# A nanobody on the ribonuclease P protein, residue by residue

## The starting pose

The target is the protein component of ribonuclease P from a member of the Bacteroidia, the protein partner of the RNA that trims precursor tRNAs. The binder is a nanobody of 122 residues. Both are numbered sequentially along the chains shown.

Target sequence: MIQIRHTFPPEERLKGVREISGLFTAGQSFLVYPVKVVWMLTDSHQTVPVRAAFSVSKKNFKKAVHRNLLKRRMKEAYRLQKHQLVMAAGEKKMICMFVYIAKEELPYPVIEKSLITATSRLGRNLKQATLK

Starting nanobody: QVQLVESGGGSAQPGGSLRLSCAVSGSNFDDQPMGWFRQAPGKQRELVARIIEIVDLINYADSVKGRFTISRDNGWNTVYLQSNSLKPEDSAVYYCNVVVRYLGSERLYNYWGQGTQVTVSS

Modelled complex:
């Protein structure tokens, strides 16, 4: 039985340059404004069903403090919703990335609503997807 | 309609430098992977360098690390490859590439330039 957790430990973090590059060159994407989601099934030997990364465009936000705030807001919302992805995965493995694309600093409730919708949609995509 | 125009190829001596440029029109999204591939006669096309601006990611082939630098012009859809310390084995046709996903589409589109020849004499 998988225990529901609201943490975001290191093994659930997507970090590899080659994996992130592959995600953007071969993955699927969708938009739930202000967040763009890029995702794909993986055959990696990751120990968890889903690894995730978060990004904020330097083009839109030049100061690191603003980018870190927006990343933190997305991560917080994800931690609270990620159980949907764990439940949907079964034996499948996924990598994904959440990219903040708005040009303004939006408040947490807006970002949270986006992440709730995005993770629900990821869960449906994960159930339907097959690794080929 | 996406179009890519490469320039800056040519001949160099070993240890020399060339700067390749690729202007991309018809698309302007920060999340587009852009990069350079190369193909020598009798070999498969291989990745040289890729940049993904929106996630601040740069990936180099092991064979060019420390010698080549990829960069992208701010506010313009142009990617550069600064190729230093050139070796005869760097001789190839270099192709600019962009990967595009249109909003609402599940399909990825790879667009390629015509290629520019780099020749490093021995």

The complexes here are model-generated, and the binding effects are predictions from scoring those models; nothing has been measured.

In the starting pose, the nanobody covers a greasy patch centered on target Phe24, with Val17, Ile20, Met97 and Val99 around it and lysines 36, 58 and 59 at the rim. CDR2 supplies most of the hydrophobic contact through Ile52, Ile54, Val55 and Leu57. CDR1 places Asp30 and Asp31 near the lysines and Pro33 against Phe24 and Thr25. In CDR3, Arg101 hydrogen-bonds to Ser29 and to the backbone of Gly27, while Leu108 packs on Ala26. This design is the first incumbent.

## CDR1, from Lys36 to Phe24

The first variant carries D31Q. Asp31 forms a salt bridge with target Lys36. Carrying D31Q, the binder is probably no different from the incumbent, which stays in place. Gln31 only grazes Lys36, so the lost charge pair seems to contribute little to the predicted binding.

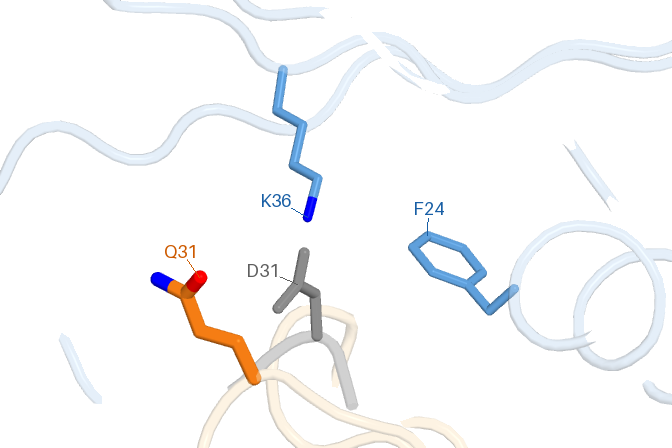
Close-up of D31Q near target Phe24 and Lys36, with the old side chain in gray, the new one in orange and target residues in blue. Each close-up shows one of several predicted models, with close polar atoms joined by dashes; only those that persist from model to model count as bonds in the text.

Next is P33Q, at a CDR1 position where proline packs on target Phe24 and Thr25. If this mutation is made, the binder is predicted to bind the target worse, and the incumbent stays. Gln33 gains a hydrogen bond to the backbone of Phe24 and keeps some packing there, but the contacts of Val99 with Thr25 and Leu108 with Ala26 disappear. A polar side chain probably suits this greasy spot poorly.

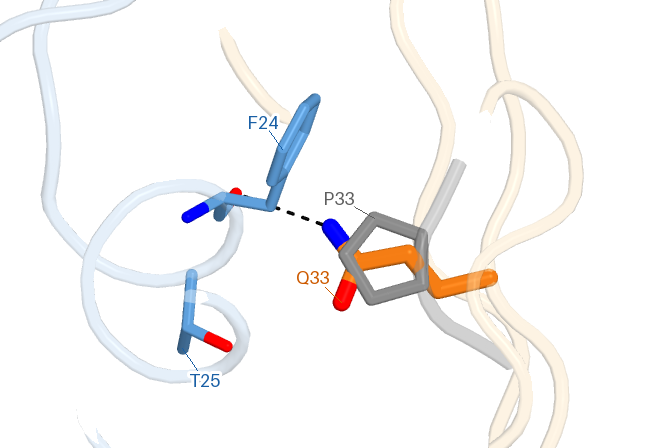
Close-up of P33Q with target Phe24 and Thr25.

D31N returns to the aspartate that pairs with target Lys36. As for D31N on this binder, the prediction is that it binds the target just like the incumbent, which is kept. Asn31 has no steady contact with the target. Asparagine removes the charge at nearly constant size, again suggesting that this salt bridge is dispensable.

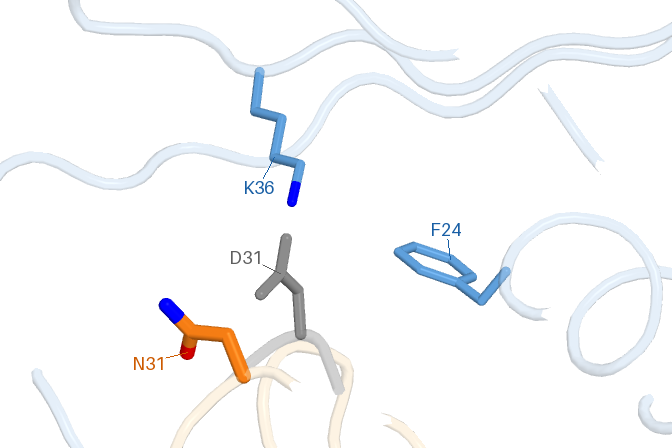
Close-up of D31N with target Phe24 and Lys36.

## CDR2 over the helix, and the CDR3 tip

This variant combines I52A, D56Y, I58L and N59Y, all in CDR2. Ile52 packs on target Ser21 and Phe24, Asp56 packs on and salt-bridges Lys58, Ile58 only brushes Val17, and Asn59 packs on Val17. Relative to the incumbent, the set is predicted to disfavor complex formation strongly, so it is not carried forward. The model no longer settles on a trustworthy bound arrangement, leaving no new contacts to interpret. Losing hydrophobic bulk at 52 and negative charge at 56 may both hurt, but the four mutations cannot be separated.

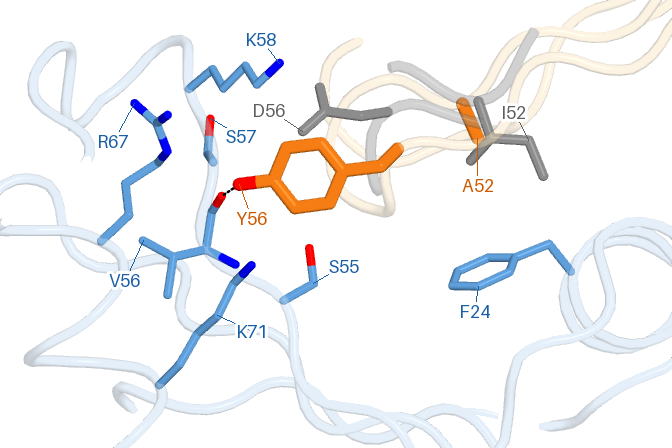
Close-up of D56Y and I52A with target residues including Phe24, Ser57 and Lys58.

V55I and L108P come together. Val55 packs on target Phe24, Ser55 and Met97; Leu108, in CDR3, packs on Ala26. If the pair is introduced into the binder, binding to the target is predicted to improve, and this variant becomes the incumbent. Ile55 keeps its predecessor's contacts and adds Val99, while Pro108 touches Thr25, Ala26 and Gly27 only lightly. Arg101 also gains a hydrogen bond to the backbone of Phe24. The larger aliphatic side chain at 55 plausibly helps, though the pair was never split.

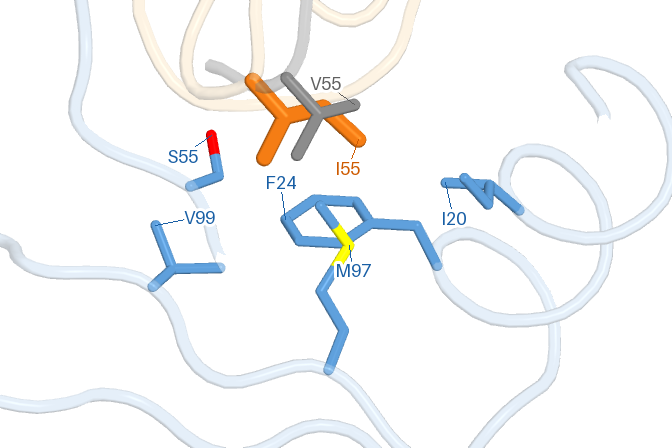
Close-up of V55I with target Ile20, Phe24, Ser55, Met97 and Val99.

R107K changes a CDR3 arginine that makes no steady contact with the target. Carrying it, the binder is probably no different from the incumbent, which remains. Lys107 makes no steady contact either. Swapping one positive side chain for another away from the interface would be expected to matter little.

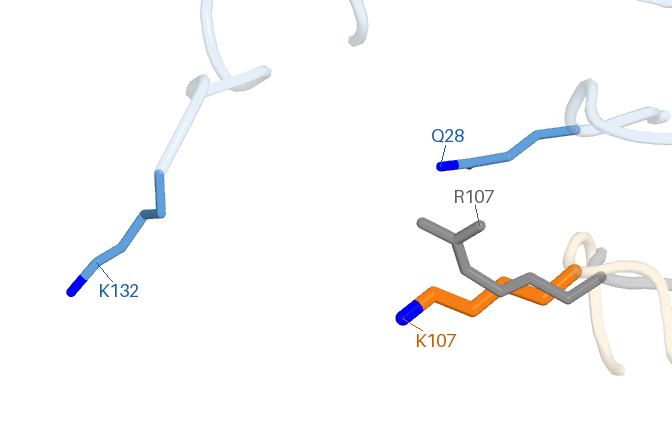
Close-up of R107K with target Gln28 and Lys132.

## Position 33 and the loops around it

P33V revisits CDR1, where Pro33 now packs on target Thr25 alone. If this mutation is made, the binder is predicted to bind the target better, and the variant becomes the incumbent. Val33 packs on both Phe24 and Thr25. Elsewhere, Asp30 trades its salt bridge with Lys59 for one with Lys36, and Glu106 packs on Ser29. A hydrophobic side chain that reaches Phe24 is a likely reason, in keeping with the result for glutamine here.

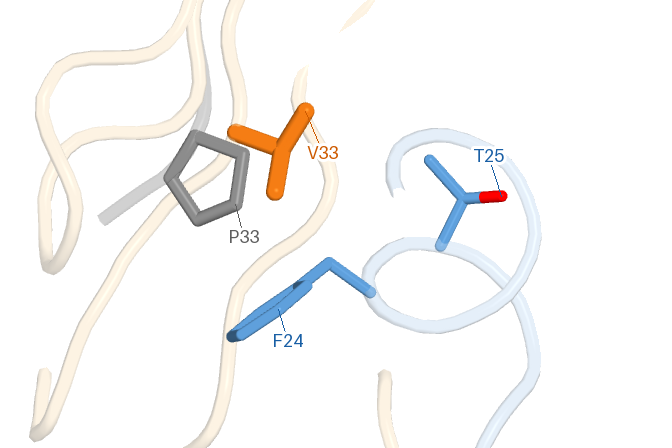
Close-up of P33V with target Phe24 and Thr25.

The next variant joins I52R and I55Y in CDR2 with R101P and P108F in CDR3. Ile52 packs on target Ile20, Ser21 and Phe24; Ile55 on Phe24, Ser55, Met97 and Val99; Arg101 hydrogen-bonds to the backbone of Phe24 and Gly27; Pro108 packs on Ala26. The prediction for this set is that it binds the target far more loosely, and the incumbent stays. No reliable pose emerges. A charge at 52, set among greasy neighbors, is one plausible problem, but the blame cannot be divided.

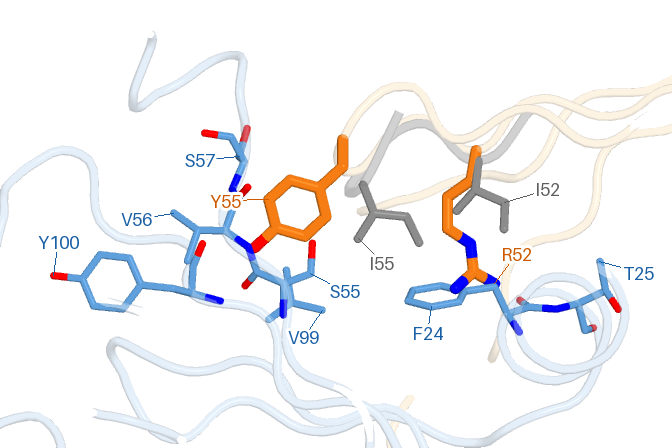
Close-up of I52R and I55Y, with the variant laid onto the earlier design's pose, near target residues including Phe24, Ser55 and Val99.

D31T once more replaces the aspartate that salt-bridges target Lys36. Relative to the incumbent, it seems to leave predicted complex formation unaffected, and the incumbent is kept. Thr31 makes no steady contact, and Arg50 loses its contacts with Ser21 and Thr25, while Arg101 now packs on Ser29. As with glutamine and asparagine, an uncharged residue appears to be tolerated here.

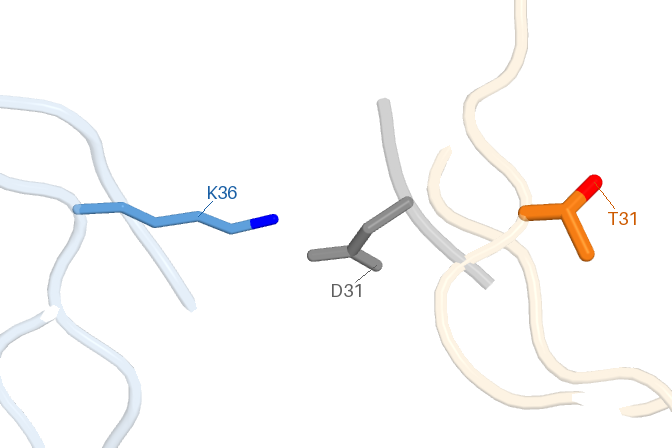
Close-up of D31T with target Lys36.

## Position 54 and its CDR1 neighbors

I54L reshapes a CDR2 side chain that packs on target Phe24 and Val99. If it is introduced, predicted binding to the target stays about the same, so the incumbent holds. Leu54 keeps both contacts and adds packing on Lys36, while Ile55 loses Ser55. The two side chains are equally greasy and similar in size, which probably explains the small effect.

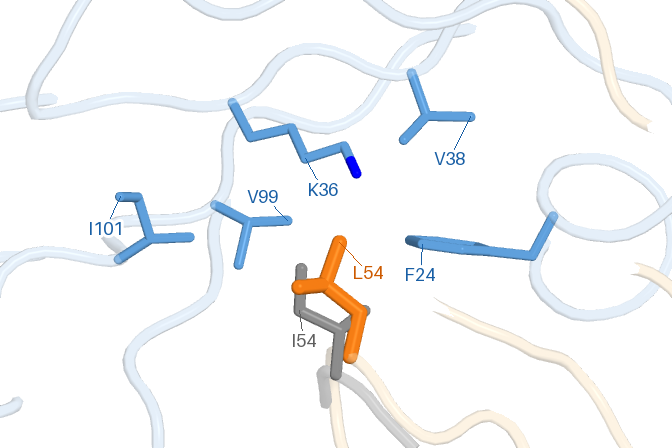
Close-up of I54L with target Phe24, Lys36, Val38, Val99 and Ile101.

D30Q and S105Y are tried together. Asp30 salt-bridges target Lys36, and Ser105, in CDR3, just reaches Ser29. Carrying both, the binder is probably no different from the incumbent, which stays. Gln30 hydrogen-bonds to Lys36, and Tyr105 has no steady contact. A polar residue at 30 may be enough to stand in for the charge.

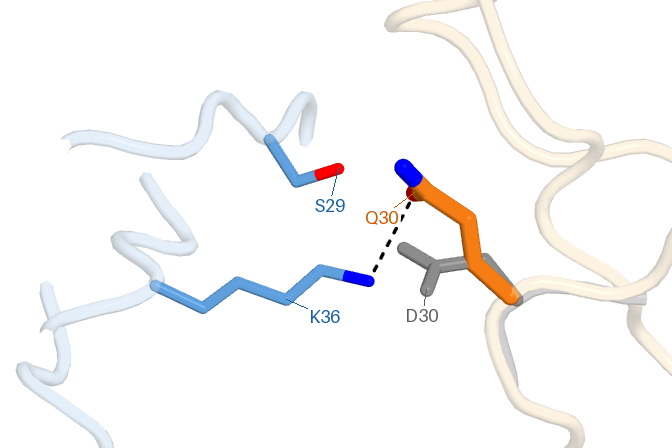
Close-up of D30Q with target Ser29 and Lys36.

The next variant brings I54L back alongside D30E, Q32P and M34L. Asp30 pairs with target Lys36 and Ile54 packs on Phe24 and Val99, while Gln32 and Met34 have no steady target contact. If all four mutations are made, the binder is predicted to bind better, and the variant becomes the incumbent. Leu54 again adds Lys36, but Glu30 loses its salt bridge, and positions 32 and 34 still touch nothing steadily. Since I54L alone changes little, the gain must involve the other mutations or the combination; the contacts don't explain it.

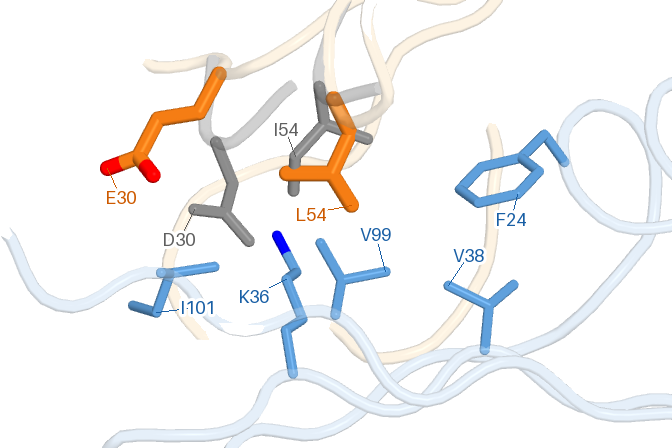
Close-up of I54L and D30E with target residues including Phe24, Lys36 and Val99.

L54F puts an aromatic ring where Leu54 packs on target Phe24, Lys36 and Val99. For this mutation, the prediction is looser binding to the target, and the incumbent stays. Phe54 keeps Phe24 and Val99 but loses Lys36, and neighboring Ile52 loses Ile20 and Ser21. The bulkier ring probably fits less well beside Ile52.

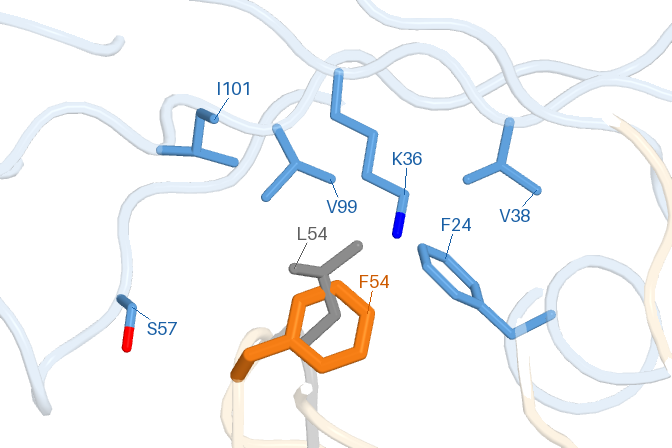
Close-up of L54F with target residues including Phe24, Lys36 and Val99.

## Arg101 and the center of CDR2

L54G and R101Y form the next variant. Leu54 packs on target Phe24, Lys36 and Val99; Arg101 hydrogen-bonds to Ser29 and to the backbone of Phe24 and Gly27. Relative to the incumbent, the pair seems to disfavor complex formation strongly, by prediction, and is dropped. Tyr101 keeps the backbone hydrogen bonds and packs on several neighbors, but Gly54 only skims Ser55, Ser57 and Val99. Glycine's missing side chain is a likely cost, though R101Y may share the blame.

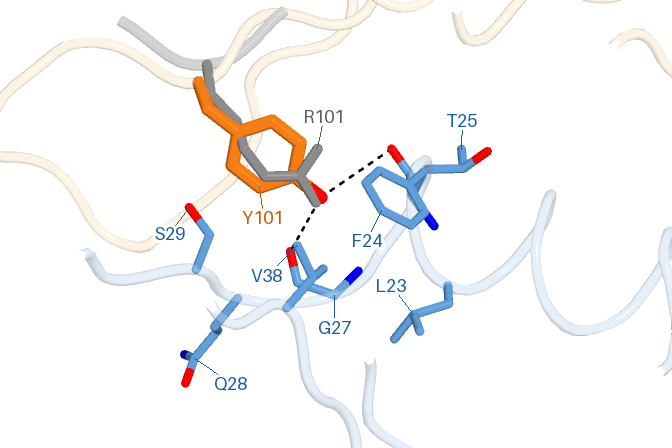
Close-up of R101Y with target residues including Phe24, Gly27 and Ser29.

I55H and S105H follow. Ile55 packs on target Phe24, Ser55, Met97 and Val99, and Ser105 has no steady contact. If both are introduced, binding to the target is predicted to weaken greatly, so the incumbent stays. His55 keeps Phe24 and Met97 and reaches Ile20, but loses Ser55 and Val99; His105 barely meets Ser29. A more polar ring probably suits the greasy site at 55 badly, although the pair is not separated.

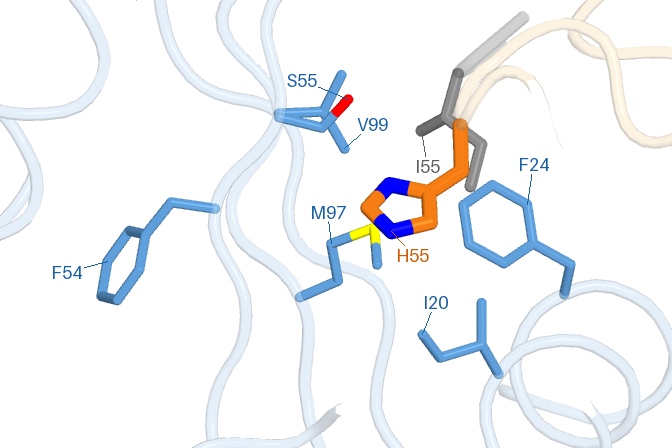
Close-up of I55H with target residues including Phe24, Ser55, Met97 and Val99.

L54F returns with D56E, R101F and S105L. Leu54 and Arg101 make the contacts already described, Asp56 hydrogen-bonds to target Ser57 and the backbone of Lys58, and Ser105 has no steady contact. Carrying all four, the binder is probably much weaker than the incumbent, which is retained. Phe101 packs on Phe24, Ser29 and Val38 but has none of arginine's hydrogen bonds, and Glu56 keeps only Lys58. L54F is unfavorable alone; the lost polar contacts may add to it.

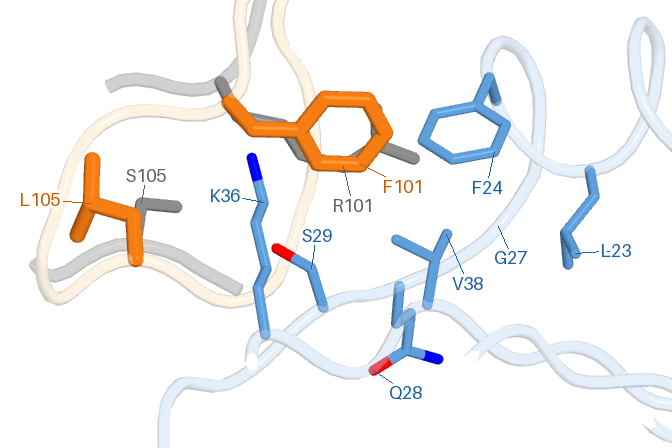
Close-up of R101F and S105L with target residues including Phe24, Ser29 and Val38.

D31Q, L54F, L57T and R101Y make up another variant. Asp31 now only grazes target Lys36, Leu57 lightly touches Val17 and Ile20, and Leu54 and Arg101 sit as before. If these mutations are made, the binder is predicted to bind the target much worse, and the incumbent stands. Tyr101 keeps its hydrogen bonds to the backbone of Phe24 and Gly27 but not the one to Ser29; Phe54 loses Val99, and Thr57 loses Ile20. L54F probably contributes, but the rest cannot be apportioned.

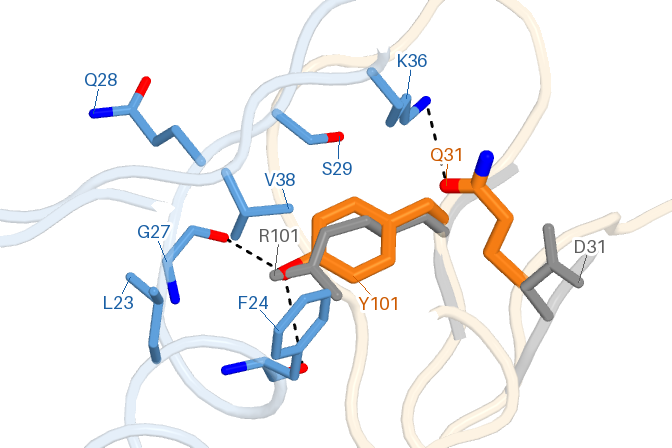
Close-up of R101Y and D31Q with target residues including Phe24, Ser29 and Lys36.

## The final design

The best design overall is the variant that brought in D30E, Q32P, M34L and I54L, on top of V55I, L108P and P33V. It is predicted to bind far better than the starting nanobody.

Final nanobody: QVQLVESGGGSAQPGGSLRLSCAVSGSNFEDPVLGWFRQAPGKQRELVARIIELIDLINYADSVKGRFTISRDNGWNTVYLQSNSLKPEDSAVYYCNVVVRYLGSERPYNYWGQGTQVTVSS

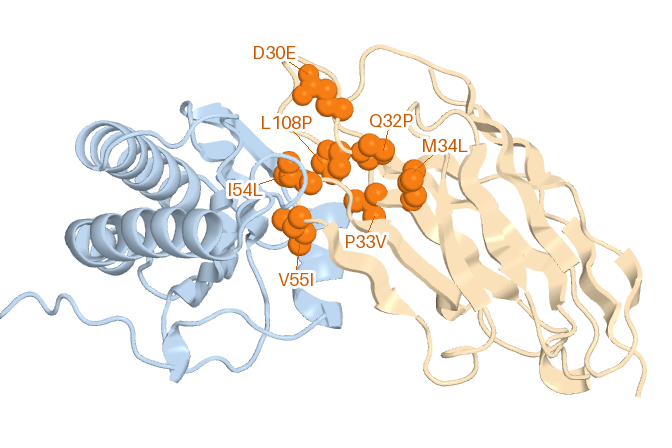
The whole final complex, with the target in pale blue, the binder in pale orange and the side chains that differ from the start as orange spheres.

## What this target wants from a binder

The predictions favor a snug aliphatic surface over target Phe24. At position 33, valine is preferred to proline, and proline to glutamine. At 54, isoleucine and leucine are interchangeable when swapped alone, while phenylalanine is worse. At 55, isoleucine appears in the improved designs, and tyrosine and histidine only in much weaker combinations. Ile52 is also best left alone: alanine and arginine there both belong to variants that lose a reliable pose.

Around that core, the predictions favor polar side chains that meet specific partners. Arg101 reaches Ser29 and the backbone of Phe24 and Gly27, and every variant replacing it is far worse, though always with other changes. Asp56 serves Ser57 and Lys58, with similar doubt about its replacements. Not every charge pair matters: Asp31 can lose its salt bridge with Lys36 at little predicted cost.

What to avoid, then, is polarity at 33, an aromatic ring at 54 and, more tentatively, polar or aromatic groups at 55 or the loss of Arg101. The benefit of the changes at 30, 32 and 34 remains unassigned.